Target (putative pre-16S rRNA nuclease, bacterial): MAKVLGIDFGKSRIGVALGENPFFAPFAILEGKNWNEVLRVLKKIIEENEISCIVLGIPKKDIIGANSFKEFLKEQISIPIRGLNEDFTSKEALDYSIKMGYSKKSRKHLDDVAACMLLEKFFENYDCKDKS
Starting binder (antibody Fv, heavy and light variable domains): VH: EVQLQQSGPELEKPGASVKISCMASGYDFTRFNMNWVKQSNGKSLEWIGNIYPFFGRTRYNQKFKDKATLTVDKSSSTAYMQLKSLTSEDSAVYYCARRTFTEDSPFGLDYWGQGTSVTVSS VL: DIVMTQSPATLSVTPGDRVSLSCRASQSVDGFLHWYQQKSHESPRLLIKYATQSVIPSRFSGSGSGSDFTLSINSVEPEDVGVYYCQNDKSFPFTFGSGTKLEIK

Predicted structure:
């Protein structure tokens, strides 16, 4: 099965999830202010996990920023990057975390869980073989 | 808060096998790579390999690929390392260590078990 | 494999000294390098991650990038006695240096 990376874009934080459809797991939260630093870390994650496709969330609150980030990544990363016009609230991410049995400990941020939800949503109707 | 509790010391004969456990608590066991490190003569550190518990995916240092086998039990949040065909060169302290990924900084082995001493008699 | 070379092997200092420990990688690790402290009879402890980021605010600082890295202690205290390791985290296998032992005269 294709190994996929989910990205929940934000200006201050970027959530990252790993997947092999239909199984998805929250993986990491990156500081989002320095895009060159984000790129360097993402390339390492892609290489270490043999990722063949990226799903990037395009949130309503920052469509321009998310699409700019998508184009930044496309210039530097050769694997497919698919956009999904979707975002999830902190309440939705918390409910999902409880449903999936992730840690009971209080977490400061749930951006990686949101990225996991983006992957799940994307693969309901699409796959990485579809043309943009 | 985050704790990695390893199984106790082992004394074995050449040719035997040993299985070391590392029980994790205080975090989501399935979301972090668990690494194993050998310390020889109280100083030399060698990375053995790691396992990502969610998928059970392993990576091995080529030096150890025919020596060590890494597994996990997700229901008990426990990682295991089996060492086979023991020789005196396998006498060492073995650590499990979690590889971090946090908002503040990527990567690094941020929590370590207390170590498991393995002694192989000559 | 990326070979991590640490120097000196042993460093004997007086409390209050400022000291620097060197780590050289055989090829670039970019910033994917970490420093650990191991005190006698203890597990290693992550001290500096990603070359320069202190895990706990302290007298320890890291510098360097690429293949040449330095751990600095701006005023050594007796509790700093131990062995300091650098680690390549750029690519498998994640190799360690041989360590620098810090002693008090």
């Amino acid at each position: 099965m294709a190994k996929v990376l989910g990205i929940d874009f934000g200006k201050s934080r970027i959530g990252v999830a790993l997947g092999e459809n239909p199984f998805f797991a929250p993986f990491a939260i990156l500081e989002g202010k320095n895009w060159n630093e984000v790129l360097r870390v993402l390339k390492k994650i892609i290489e270490e996990n043999e990722i063949s496709c990226i799903v990037l969330g395009i949130p309503k609150k920052d469509i321009i920023g998310a699409n700019s980030f998508k184009e930044f990544l496309k210039e530097q990363i050769s694997i497919p990057i698919r956009g999904l016009n979707e975002d999830f609230t902190s309440k939705e991410a918390l409910d999902y975390s409880i449903k999936m049995g992730y840690s009971k400990k209080s977490r400061k941020h749930l951006d990686d869980v949101a990225a996991c939800m983006l992957l799940e949503k994307f693969f309901e109707n699409y796959d990485c073989k579809d043309k943009s | 808060e985050v704790q990695l509790q390893q199984s106790g010391p082992e004394l074995e004969k050449p040719g035997a096998s040993v299985k070391i456990s590392c029980m994790a608590s205080g975090y989501d066991f399935t979301r972090f790579n668990m690494n194993w490190v050998k310390q020889s003569n109280g100083k030399s550190l060698e990375w053995i390999g790691n396992i990502y518990p969610f998928f059970g995916r392993t990576r091995y240092n080529q030096k150890f690929k025919d020596k060590a086998t890494l597994t996990v039990d997700k229901s008990s949040s426990t990682a295991y390392m089996q060492l086979k065909s023991l020789t005196s060169e396998d006498s060492a302290v073995y650590y499990c260590a979690r590889r971090t990924f946090t908002e503040d900084s990527p990567f690094g082995l941020d929590y370590w078990g207390q170590g498991t001493s393995v002694t192989v008699s000559s | 494999d990326i070979v991590m070379t640490q120097s000196p092997a042993t460093l004997s200092v007086t409390p209050g000294d400022r000291v620097s420990l060197s780590c050289r990688a055989s090829q670039s690790v970019d910033g994917f390098l970490h420093w650990y402290q191991q005190k006698s009879h203890e597990s290693p402890r992550l001290l500096i991650k990603y070359a320069t980021q202190s895990v706990i605010p302290s007298r320890f600082s890291g510098s360097g990038s690429g293949s040449d890295f330095t751990l600095s202690i701006n005023s050594v205290e007796p509790e700093d006695v131990g062995v300091y390791y650098c680690q390549n985290d750029k690519s498998f296998p994640f190799t360690f240096g041989s360590g620098t032992k810090l002693e008090i005269k």

Residues are numbered sequentially along each chain shown. The structures and the outcomes here are both computed, with binding effects estimated from modelled complexes and nothing measured at the bench.

The site on the target has three parts. A strand region from Leu18 to Ile29 offers a largely apolar surface, including Phe23, Phe24, Pro26, Phe27 and Ala28. Beside it runs a helix rich in charge, with Glu37, Arg40, Lys44, Glu47 and Glu48. A loop adds Tyr102, Ser103 and the basic Arg107, Lys108 and His109, with the acidic Asp112 close by. In the starting model the heavy chain covers the strand and the loop, while the light chain sits mainly over the helix. The template is the best design so far, and each trial is judged against it.

## Trial 1: heavy-chain R31M/F101W

The trial pairs R31M in CDR-H1 with F101W in CDR-H3, and the predicted effect is neutral, so the template stays as it is. In the template, heavy-chain Arg31 lies against the target's Pro26 and forms a salt bridge with Asp112, but it also sits near Arg107, which carries the same charge. Met31 gives up the salt bridge and rests on Ala25, Pro26 and Tyr102. Trp101 covers Phe27 and Ala28, just as Phe101 does. A plausible reading is that the apolar contact gained at position 31 offsets the lost charge pair.

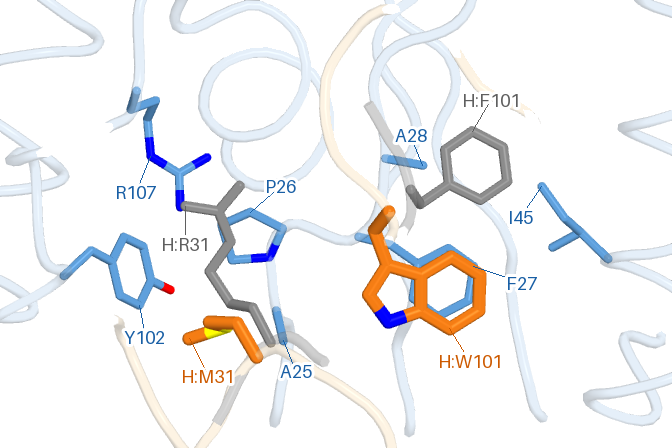
Close-up of heavy-chain R31M and F101W (old side chains gray, new ones orange) near the target's Ala25, Pro26, Phe27 and Ala28 (blue). These views use one predicted model apiece and draw its polar contacts as dashes; a bond that most other predictions lack is treated as absent in the text.

## Trial 2: heavy-chain D28T/R31F

Two CDR-H1 replacements, D28T and R31F, are tested together; the pair is predicted to boost binding and becomes the new template. Heavy-chain Asp28 makes only slight contact with the target's Tyr102 and Ser103, whereas the side chain of Thr28 hydrogen-bonds to the backbone of Ser103. Phe31 trades Arg31's salt bridge with Asp112 for contact with Ala25, Pro26 and Tyr102. Elsewhere, heavy-chain Arg57 loses its salt bridge with Glu20. The aromatic ring probably suits this apolar patch better than a charge beside Arg107, though the pair does not show how much each replacement contributes.

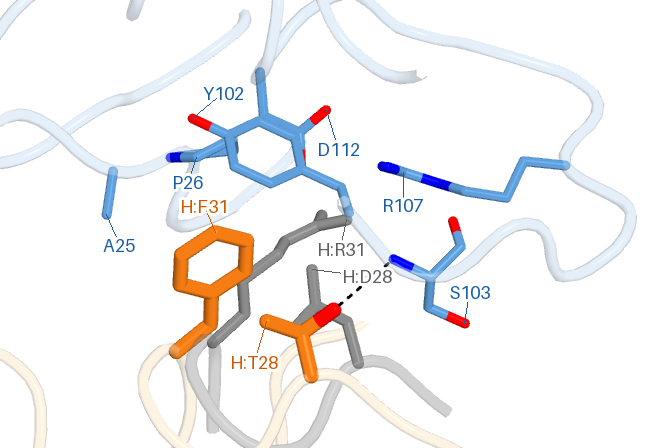
Close-up of heavy-chain D28T and R31F near the target's Ala25, Pro26, Tyr102 and Ser103.

## Trial 3: heavy-chain T28G with light-chain K90G

Here glycine replaces heavy-chain Thr28 and light-chain Lys90, and the model expects no real change in affinity; the template is kept. Gly28 has no steady contact with the target, so the hydrogen bond to Ser103 is gone. In CDR-L3, the backbone of Lys90 hydrogen-bonds to the target's Lys44, while Gly90 only grazes that residue. Meanwhile heavy-chain Phe55 gains contact with Glu20 and Phe23, which may make up for these losses.

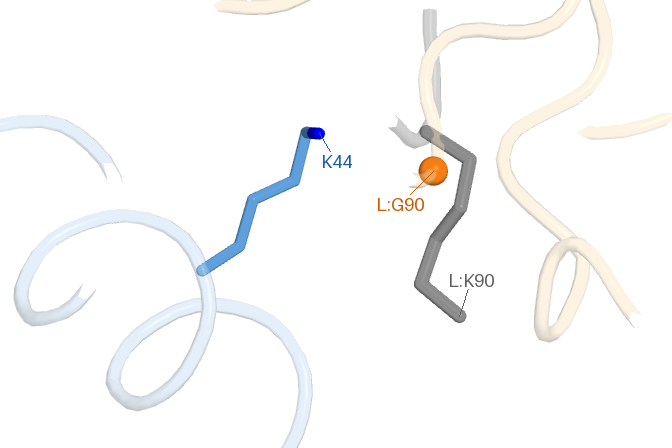
Close-up of light-chain K90G beside the target's Lys44.

## Trial 4: heavy-chain F107T with light-chain S91G

This trial joins F107T in CDR-H3 to S91G in CDR-L3, and the result is less likely to bind, by the model, so the template does not change. Heavy-chain Phe107 lies over the target's Lys44, where the smaller Thr107 has only marginal contact. Light-chain position 91 touches Lys44 lightly before and after. Other contacts shift too: heavy-chain Arg59 loses a salt bridge with Glu50, and light-chain Asp30 leaves Arg40. The loss of aromatic bulk at position 107 is a likely contributor, but the trial does not isolate it.

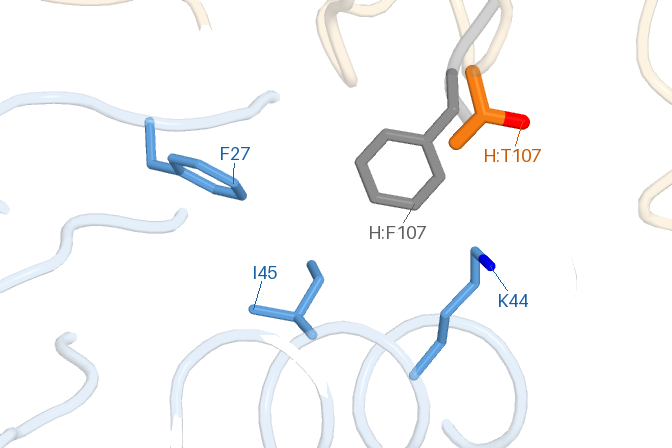
Close-up of heavy-chain F107T near the target's Phe27, Lys44 and Ile45.

## Trial 5: heavy-chain F101G with light-chain K90R

F101G in CDR-H3 is combined with K90R in CDR-L3. The pair is expected to enhance affinity, and both replacements pass into the template. Heavy-chain Phe101 rests on the target's Ala28, while Gly101 has only a light contact with Phe27. Around it, the backbones of heavy-chain Thr102, Asp104 and Ser105 form new hydrogen bonds with the backbone of the strand, at Phe27 and Ile29. Light-chain Arg90 keeps the backbone hydrogen bond to Lys44 and adds a salt bridge with Glu47. Removing the bulky ring may let the loop settle along the strand, but the share owed to each replacement is unknown.

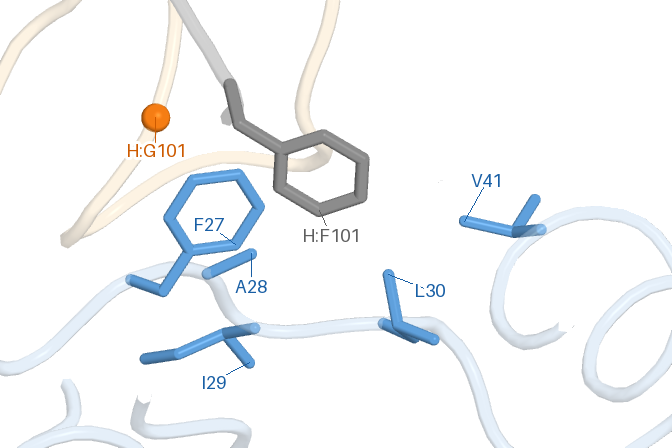
Close-up of heavy-chain F101G near the target's Phe27, Ala28 and Ile29.

## Trial 6: heavy-chain R59I with light-chain F32Y

With R59I in CDR-H2 and F32Y in CDR-L1, the predicted effect is strongly negative, and the template stands. The side chain of heavy-chain Arg59 hydrogen-bonds to the backbone of the target's Glu48; Ile59 merely comes near it. Light-chain Phe32 spans Arg40, Val41 and Lys44, whereas Tyr32 keeps only Lys44. One probable factor is that isoleucine's side chain cannot form the hydrogen bond that arginine makes, although the change at position 32 may matter as well.

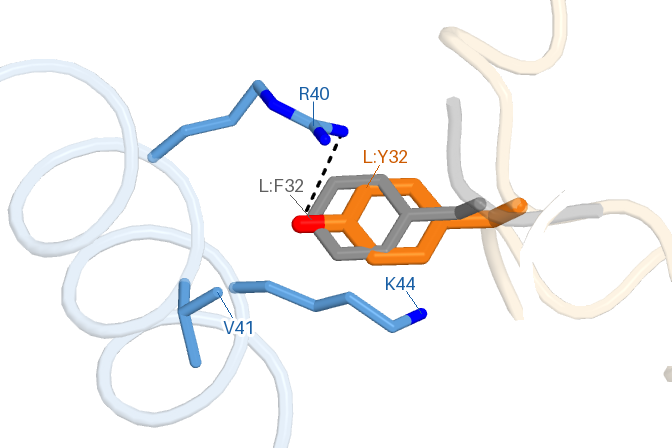
Close-up of light-chain F32Y near the target's Arg40, Val41 and Lys44.

## Trial 7: heavy-chain Y52S/D104L

Y52S in CDR-H2 and D104L in CDR-H3 are made together and are predicted to be harmful, so neither is carried forward. Heavy-chain Tyr52 covers the target's Leu18 and Phe27, and Ser52 has no steady contact in its place. The backbone hydrogen bond between Asp104 and Ile29 disappears, and Leu104 lies against Glu31 instead. The backbone bond from Ser105 to Ile29 is lost too. Serine is probably too small and polar to replace the tyrosine ring on this apolar surface, yet the two changes cannot be separated.

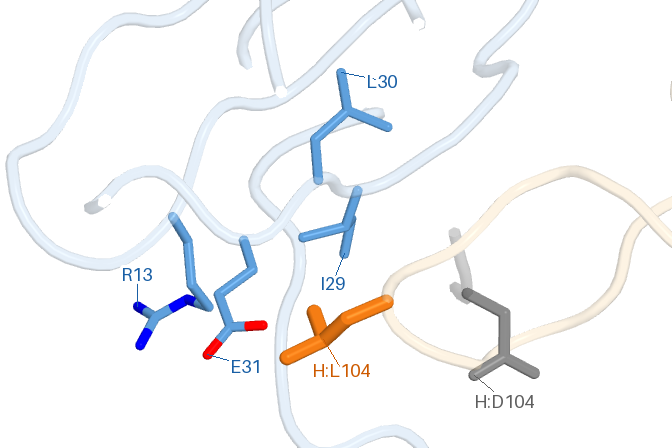
Close-up of heavy-chain D104L, with the old binder laid onto the new pose, near the target's Ile29, Leu30 and Glu31.

## Trial 8: heavy-chain T28V/G101L

The replacements are T28V in CDR-H1 and G101L in CDR-H3; together they are predicted to diminish binding by a wide margin, and the template is retained. Val28 stays at the edge of the target's loop, as Thr28 does. Leu101 gains contact with the target's Phe27, but neighbouring heavy-chain Pro106 loses its contacts with Phe27, Ala28 and Leu30. Bulk at position 101 may therefore displace more than it adds, though the part played by Val28 remains open.

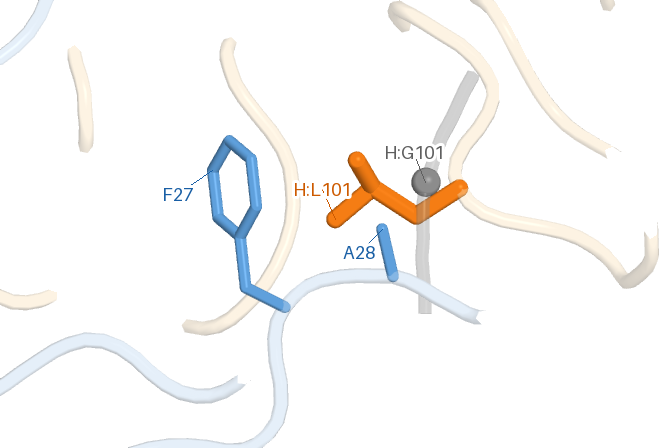
Close-up of heavy-chain G101L near the target's Phe27 and Ala28.

## Trial 9: heavy-chain T28D

T28D stands alone in this trial and is predicted to be harmless, with no gain to move the template. It restores the starting residue at this position. The Asp28 side chain hydrogen-bonds to the backbone of the target's Ser103, which Thr28 only brushes in this template, and heavy-chain Thr102 gains a hydrogen bond to Asp112. The contacts do not explain why these additions bring no predicted benefit.

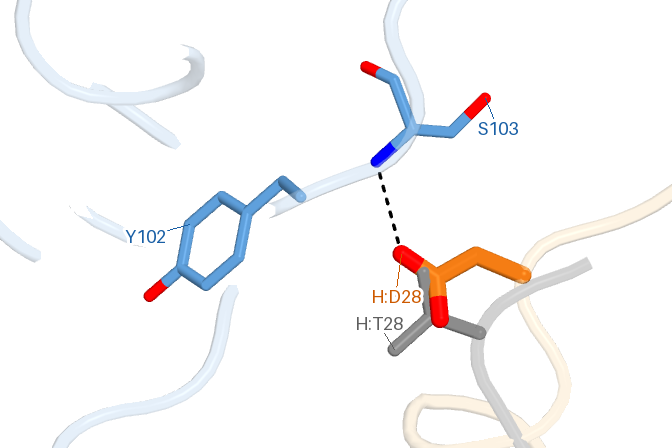
Close-up of heavy-chain T28D near the target's Tyr102 and Ser103.

## Trial 10: heavy-chain G56D

G56D, a single replacement in CDR-H2, is predicted to be helpful and gives the next template. Neither Gly56 nor Asp56 has a steady contact with the target. The differences lie elsewhere: the side chain of heavy-chain Arg57 now hydrogen-bonds to the backbone of Glu48, and Phe107 reaches Phe27 and Val41. Against that, the backbone hydrogen bonds from Asp104 and Ser105 to Ile29 are lost. Any benefit is presumably indirect, and the contacts do not establish how it arises.

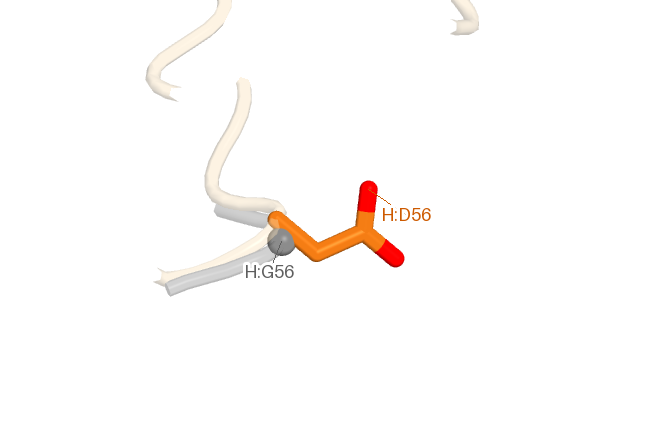
Close-up of heavy-chain G56D, with no target residue near enough to be drawn.

## Trial 11: heavy-chain S105N with light-chain D30S

S105N in CDR-H3 is tried with D30S in CDR-L1, and the combination is far less likely to bind, by the model; the template holds. Heavy-chain Ser105 sits on the target's Ala28, and its side chain hydrogen-bonds to the backbone of Ile29. Asn105 keeps only a faint contact with Ile29. Light-chain Asp30 lies against Arg40, which Ser30 hardly meets. Heavy-chain Tyr52 also leaves Leu18, and Arg57 loses its bond to Glu48. Asparagine may be too large for the place serine fills, but the light-chain change could share the blame.

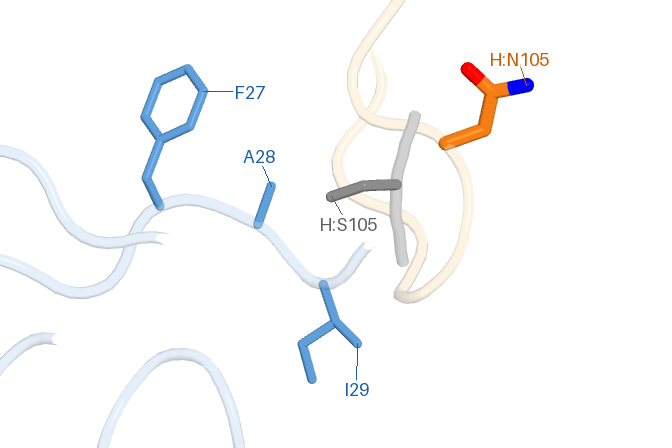
Close-up of heavy-chain S105N near the target's Phe27, Ala28 and Ile29.

## Trial 12: heavy-chain F55E/R57N

Two CDR-H2 replacements, F55E and R57N, are made at once, and they are expected to reduce affinity sharply, leaving the template in place. Heavy-chain Phe55 rests on the target's Lys3, Leu18, Gly19 and Asn49. The Arg57 side chain hydrogen-bonds to Asn49 and to the backbone of Glu48. The variant's modelled placement is too uncertain for its new contacts to be described. Putting a charge where an aromatic ring meets Leu18 is a likely handicap, but the loss of Arg57 is not separated from it.

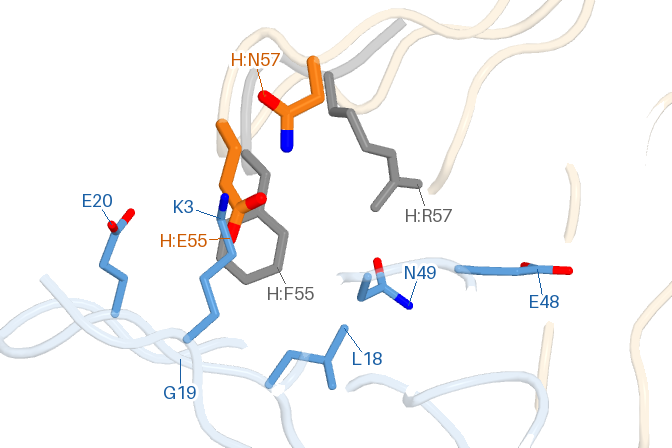
Close-up of heavy-chain F55E and R57N, laid onto the earlier design's pose, near the target's Leu18, Gly19, Glu48 and Asn49.

## Trial 13: heavy-chain F31M/R57N

F31M in CDR-H1 accompanies R57N in CDR-H2, and the predicted effect is negative, so the template remains. Met31 keeps the target's Pro26 and Tyr102 but loses Ala25. Asn57 gives up the bonds to Glu48 and Asn49 and ends with slight contact at Lys3. A new hydrogen bond from the Thr28 side chain to the backbone of Tyr102 does not make up the difference. The shorter side chain at position 57 probably falls short of arginine's partners, while the cost of Met31 alone stays unknown.

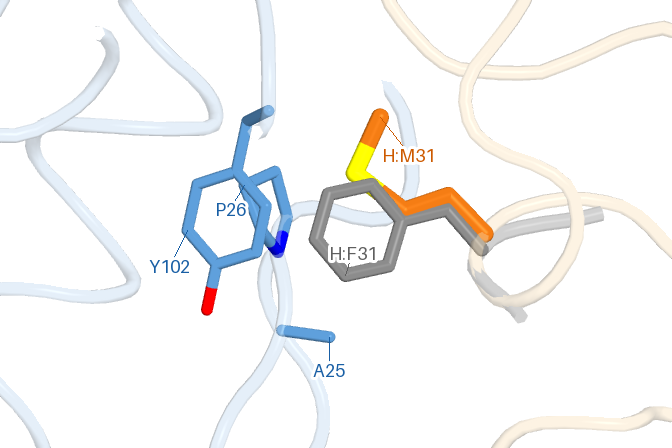
Close-up of heavy-chain F31M near the target's Ala25, Pro26 and Tyr102.

## Trial 14: heavy-chain F31R

F31R is tested by itself, returning the starting residue to position 31, and it is predicted to be very harmful; the template is unchanged. Arg31 regains the salt bridge with the target's Asp112, and its side chain hydrogen-bonds to the backbone of Pro26. It loses Phe31's contacts with Ala25 and Tyr102 and again lies near Arg107. Heavy-chain Phe107 also withdraws from Phe27 and Val41. Like charges near Arg107, together with the missing aromatic ring, probably outweigh the new polar bonds.

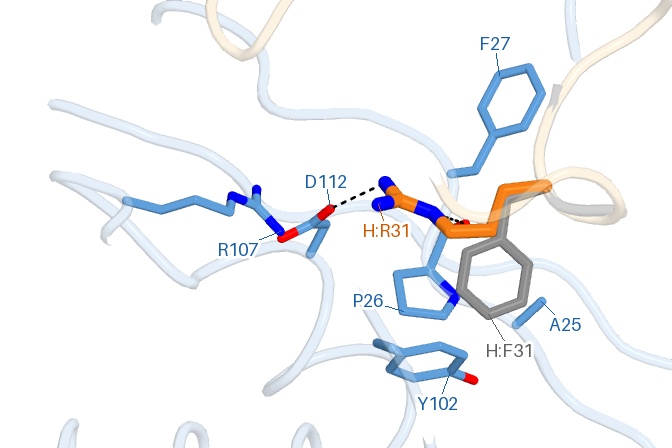
Close-up of heavy-chain F31R near the target's Pro26, Tyr102, Arg107 and Asp112.

## Trial 15: heavy-chain E103W

In CDR-H3, E103W is the only replacement, and it is predicted to diminish binding, so the template keeps its glutamate. Heavy-chain Glu103 forms a salt bridge with the target's Arg107, and its side chain hydrogen-bonds to the backbone of Lys108 and His109. Trp103 touches Ile29 and Lys108 but makes none of those polar bonds. An uncharged ring cannot replace the acid's pairing with Arg107, which likely accounts for the loss.

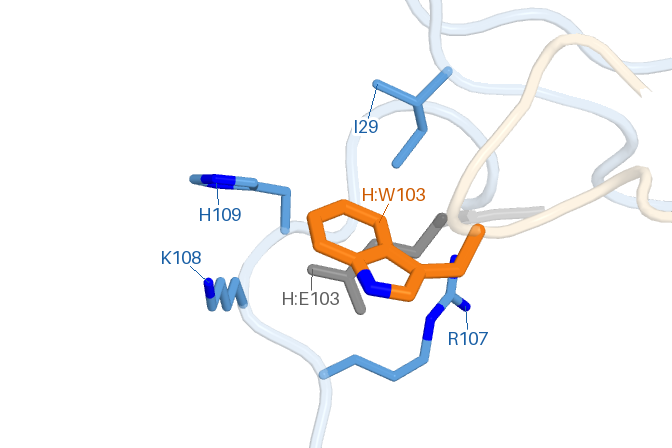
Close-up of heavy-chain E103W near the target's Ile29, Arg107, Lys108 and His109.

## Trial 16: heavy-chain G101F/S105T

G101F and S105T both fall in CDR-H3, and the model finds the pair less likely to bind than the template, which stays. Phe101 gains contact with the target's Pro26, Phe27 and Ala28. Thr105 remains on Ala28 and bonds to Ile29 through its backbone instead of its side chain. Meanwhile heavy-chain Thr102 loses its backbone hydrogen bonds to Phe27 and Ile29, and Glu103 loses its salt bridge with Arg107. The large ring may disturb its neighbours' bonds, although Thr105 could contribute.

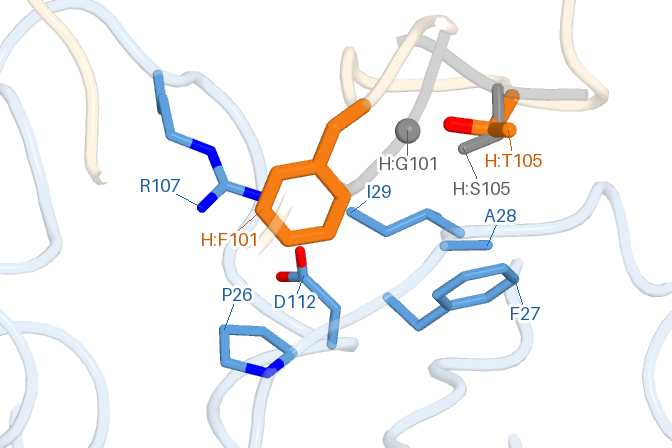
Close-up of heavy-chain G101F and S105T near the target's Phe27, Ala28, Ile29 and Arg107.

## Trial 17: light-chain F92Y

F92Y in CDR-L3 is made alone and is predicted to be harmless, neither better nor worse than the template. Light-chain Phe92 rests against the target's Glu48, and Tyr92 has only a slight contact there. This contact probably contributes little to the predicted affinity.

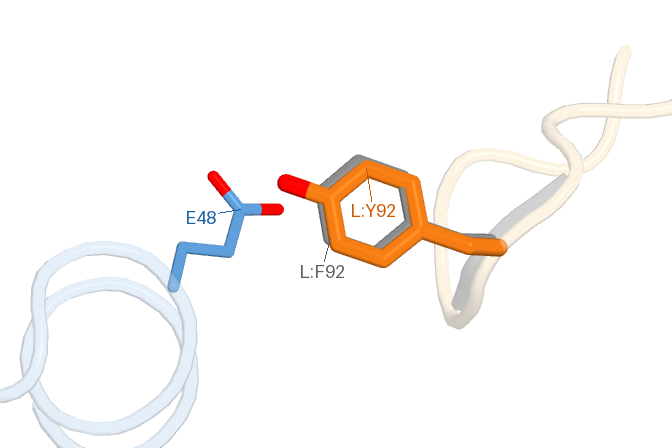
Close-up of light-chain F92Y beside the target's Glu48.

## The final design

The best design is the template from trial 10. It carries heavy-chain D28T/R31F/G56D/F101G and light-chain K90R, and is predicted to bind far better than the starting antibody.

Final binder: VH: EVQLQQSGPELEKPGASVKISCMASGYTFTFFNMNWVKQSNGKSLEWIGNIYPFFDRTRYNQKFKDKATLTVDKSSSTAYMQLKSLTSEDSAVYYCARRTGTEDSPFGLDYWGQGTSVTVSS VL: DIVMTQSPATLSVTPGDRVSLSCRASQSVDGFLHWYQQKSHESPRLLIKYATQSVIPSRFSGSGSGSDFTLSINSVEPEDVGVYYCQNDRSFPFTFGSGTKLEIK

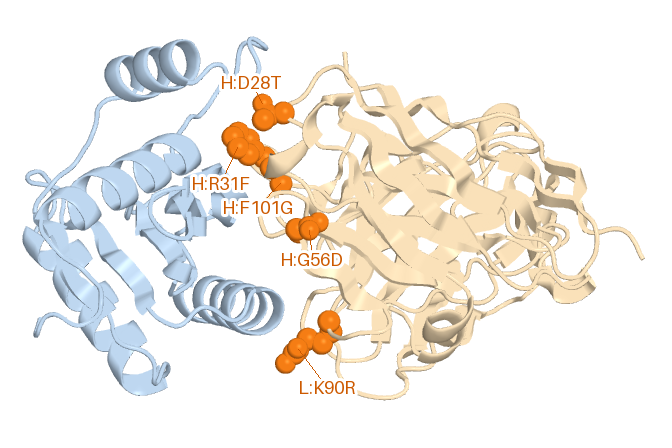
The whole final complex, with the target pale blue, the binder pale orange and the side chains that differ from the start shown as orange spheres.

## What this target wants from a binder

The predictions favor an aromatic surface over the strand. Phenylalanine at heavy-chain position 31 is the best supported choice, since returning to arginine alone is predicted to be very harmful. Tyr52, Phe55 and Phe107 also look worth keeping, though each was replaced only alongside another residue.

Polar side chains matter where they have definite partners. Glu103 suits the basic loop around Arg107, and its replacement by tryptophan alone is unfavorable. Arg57 and Arg59 reach the Glu48 backbone, and every trial that removes either one is predicted to fare worse, always with a second change present. On the light chain, Arg90 can pair with Glu47, while Phe32 and Asp30 fit around Arg40; the evidence for all three comes from paired changes.

In CDR-H3, the predictions favor a small residue at position 101 and serine at 105, leaving room for backbone hydrogen bonds to the strand. Leucine or phenylalanine at 101 gains contact with the target yet belongs to pairs predicted to do worse. Asp56 is favored without touching the target. Position 28 accepts threonine or aspartate about equally, and light-chain position 92 accepts phenylalanine or tyrosine.

What to avoid is a positive charge beside Arg107, an acid in place of Phe55, and added bulk in CDR-H3 that costs the loop its hydrogen bonds. More contact at one position is no guarantee of a better predicted interface.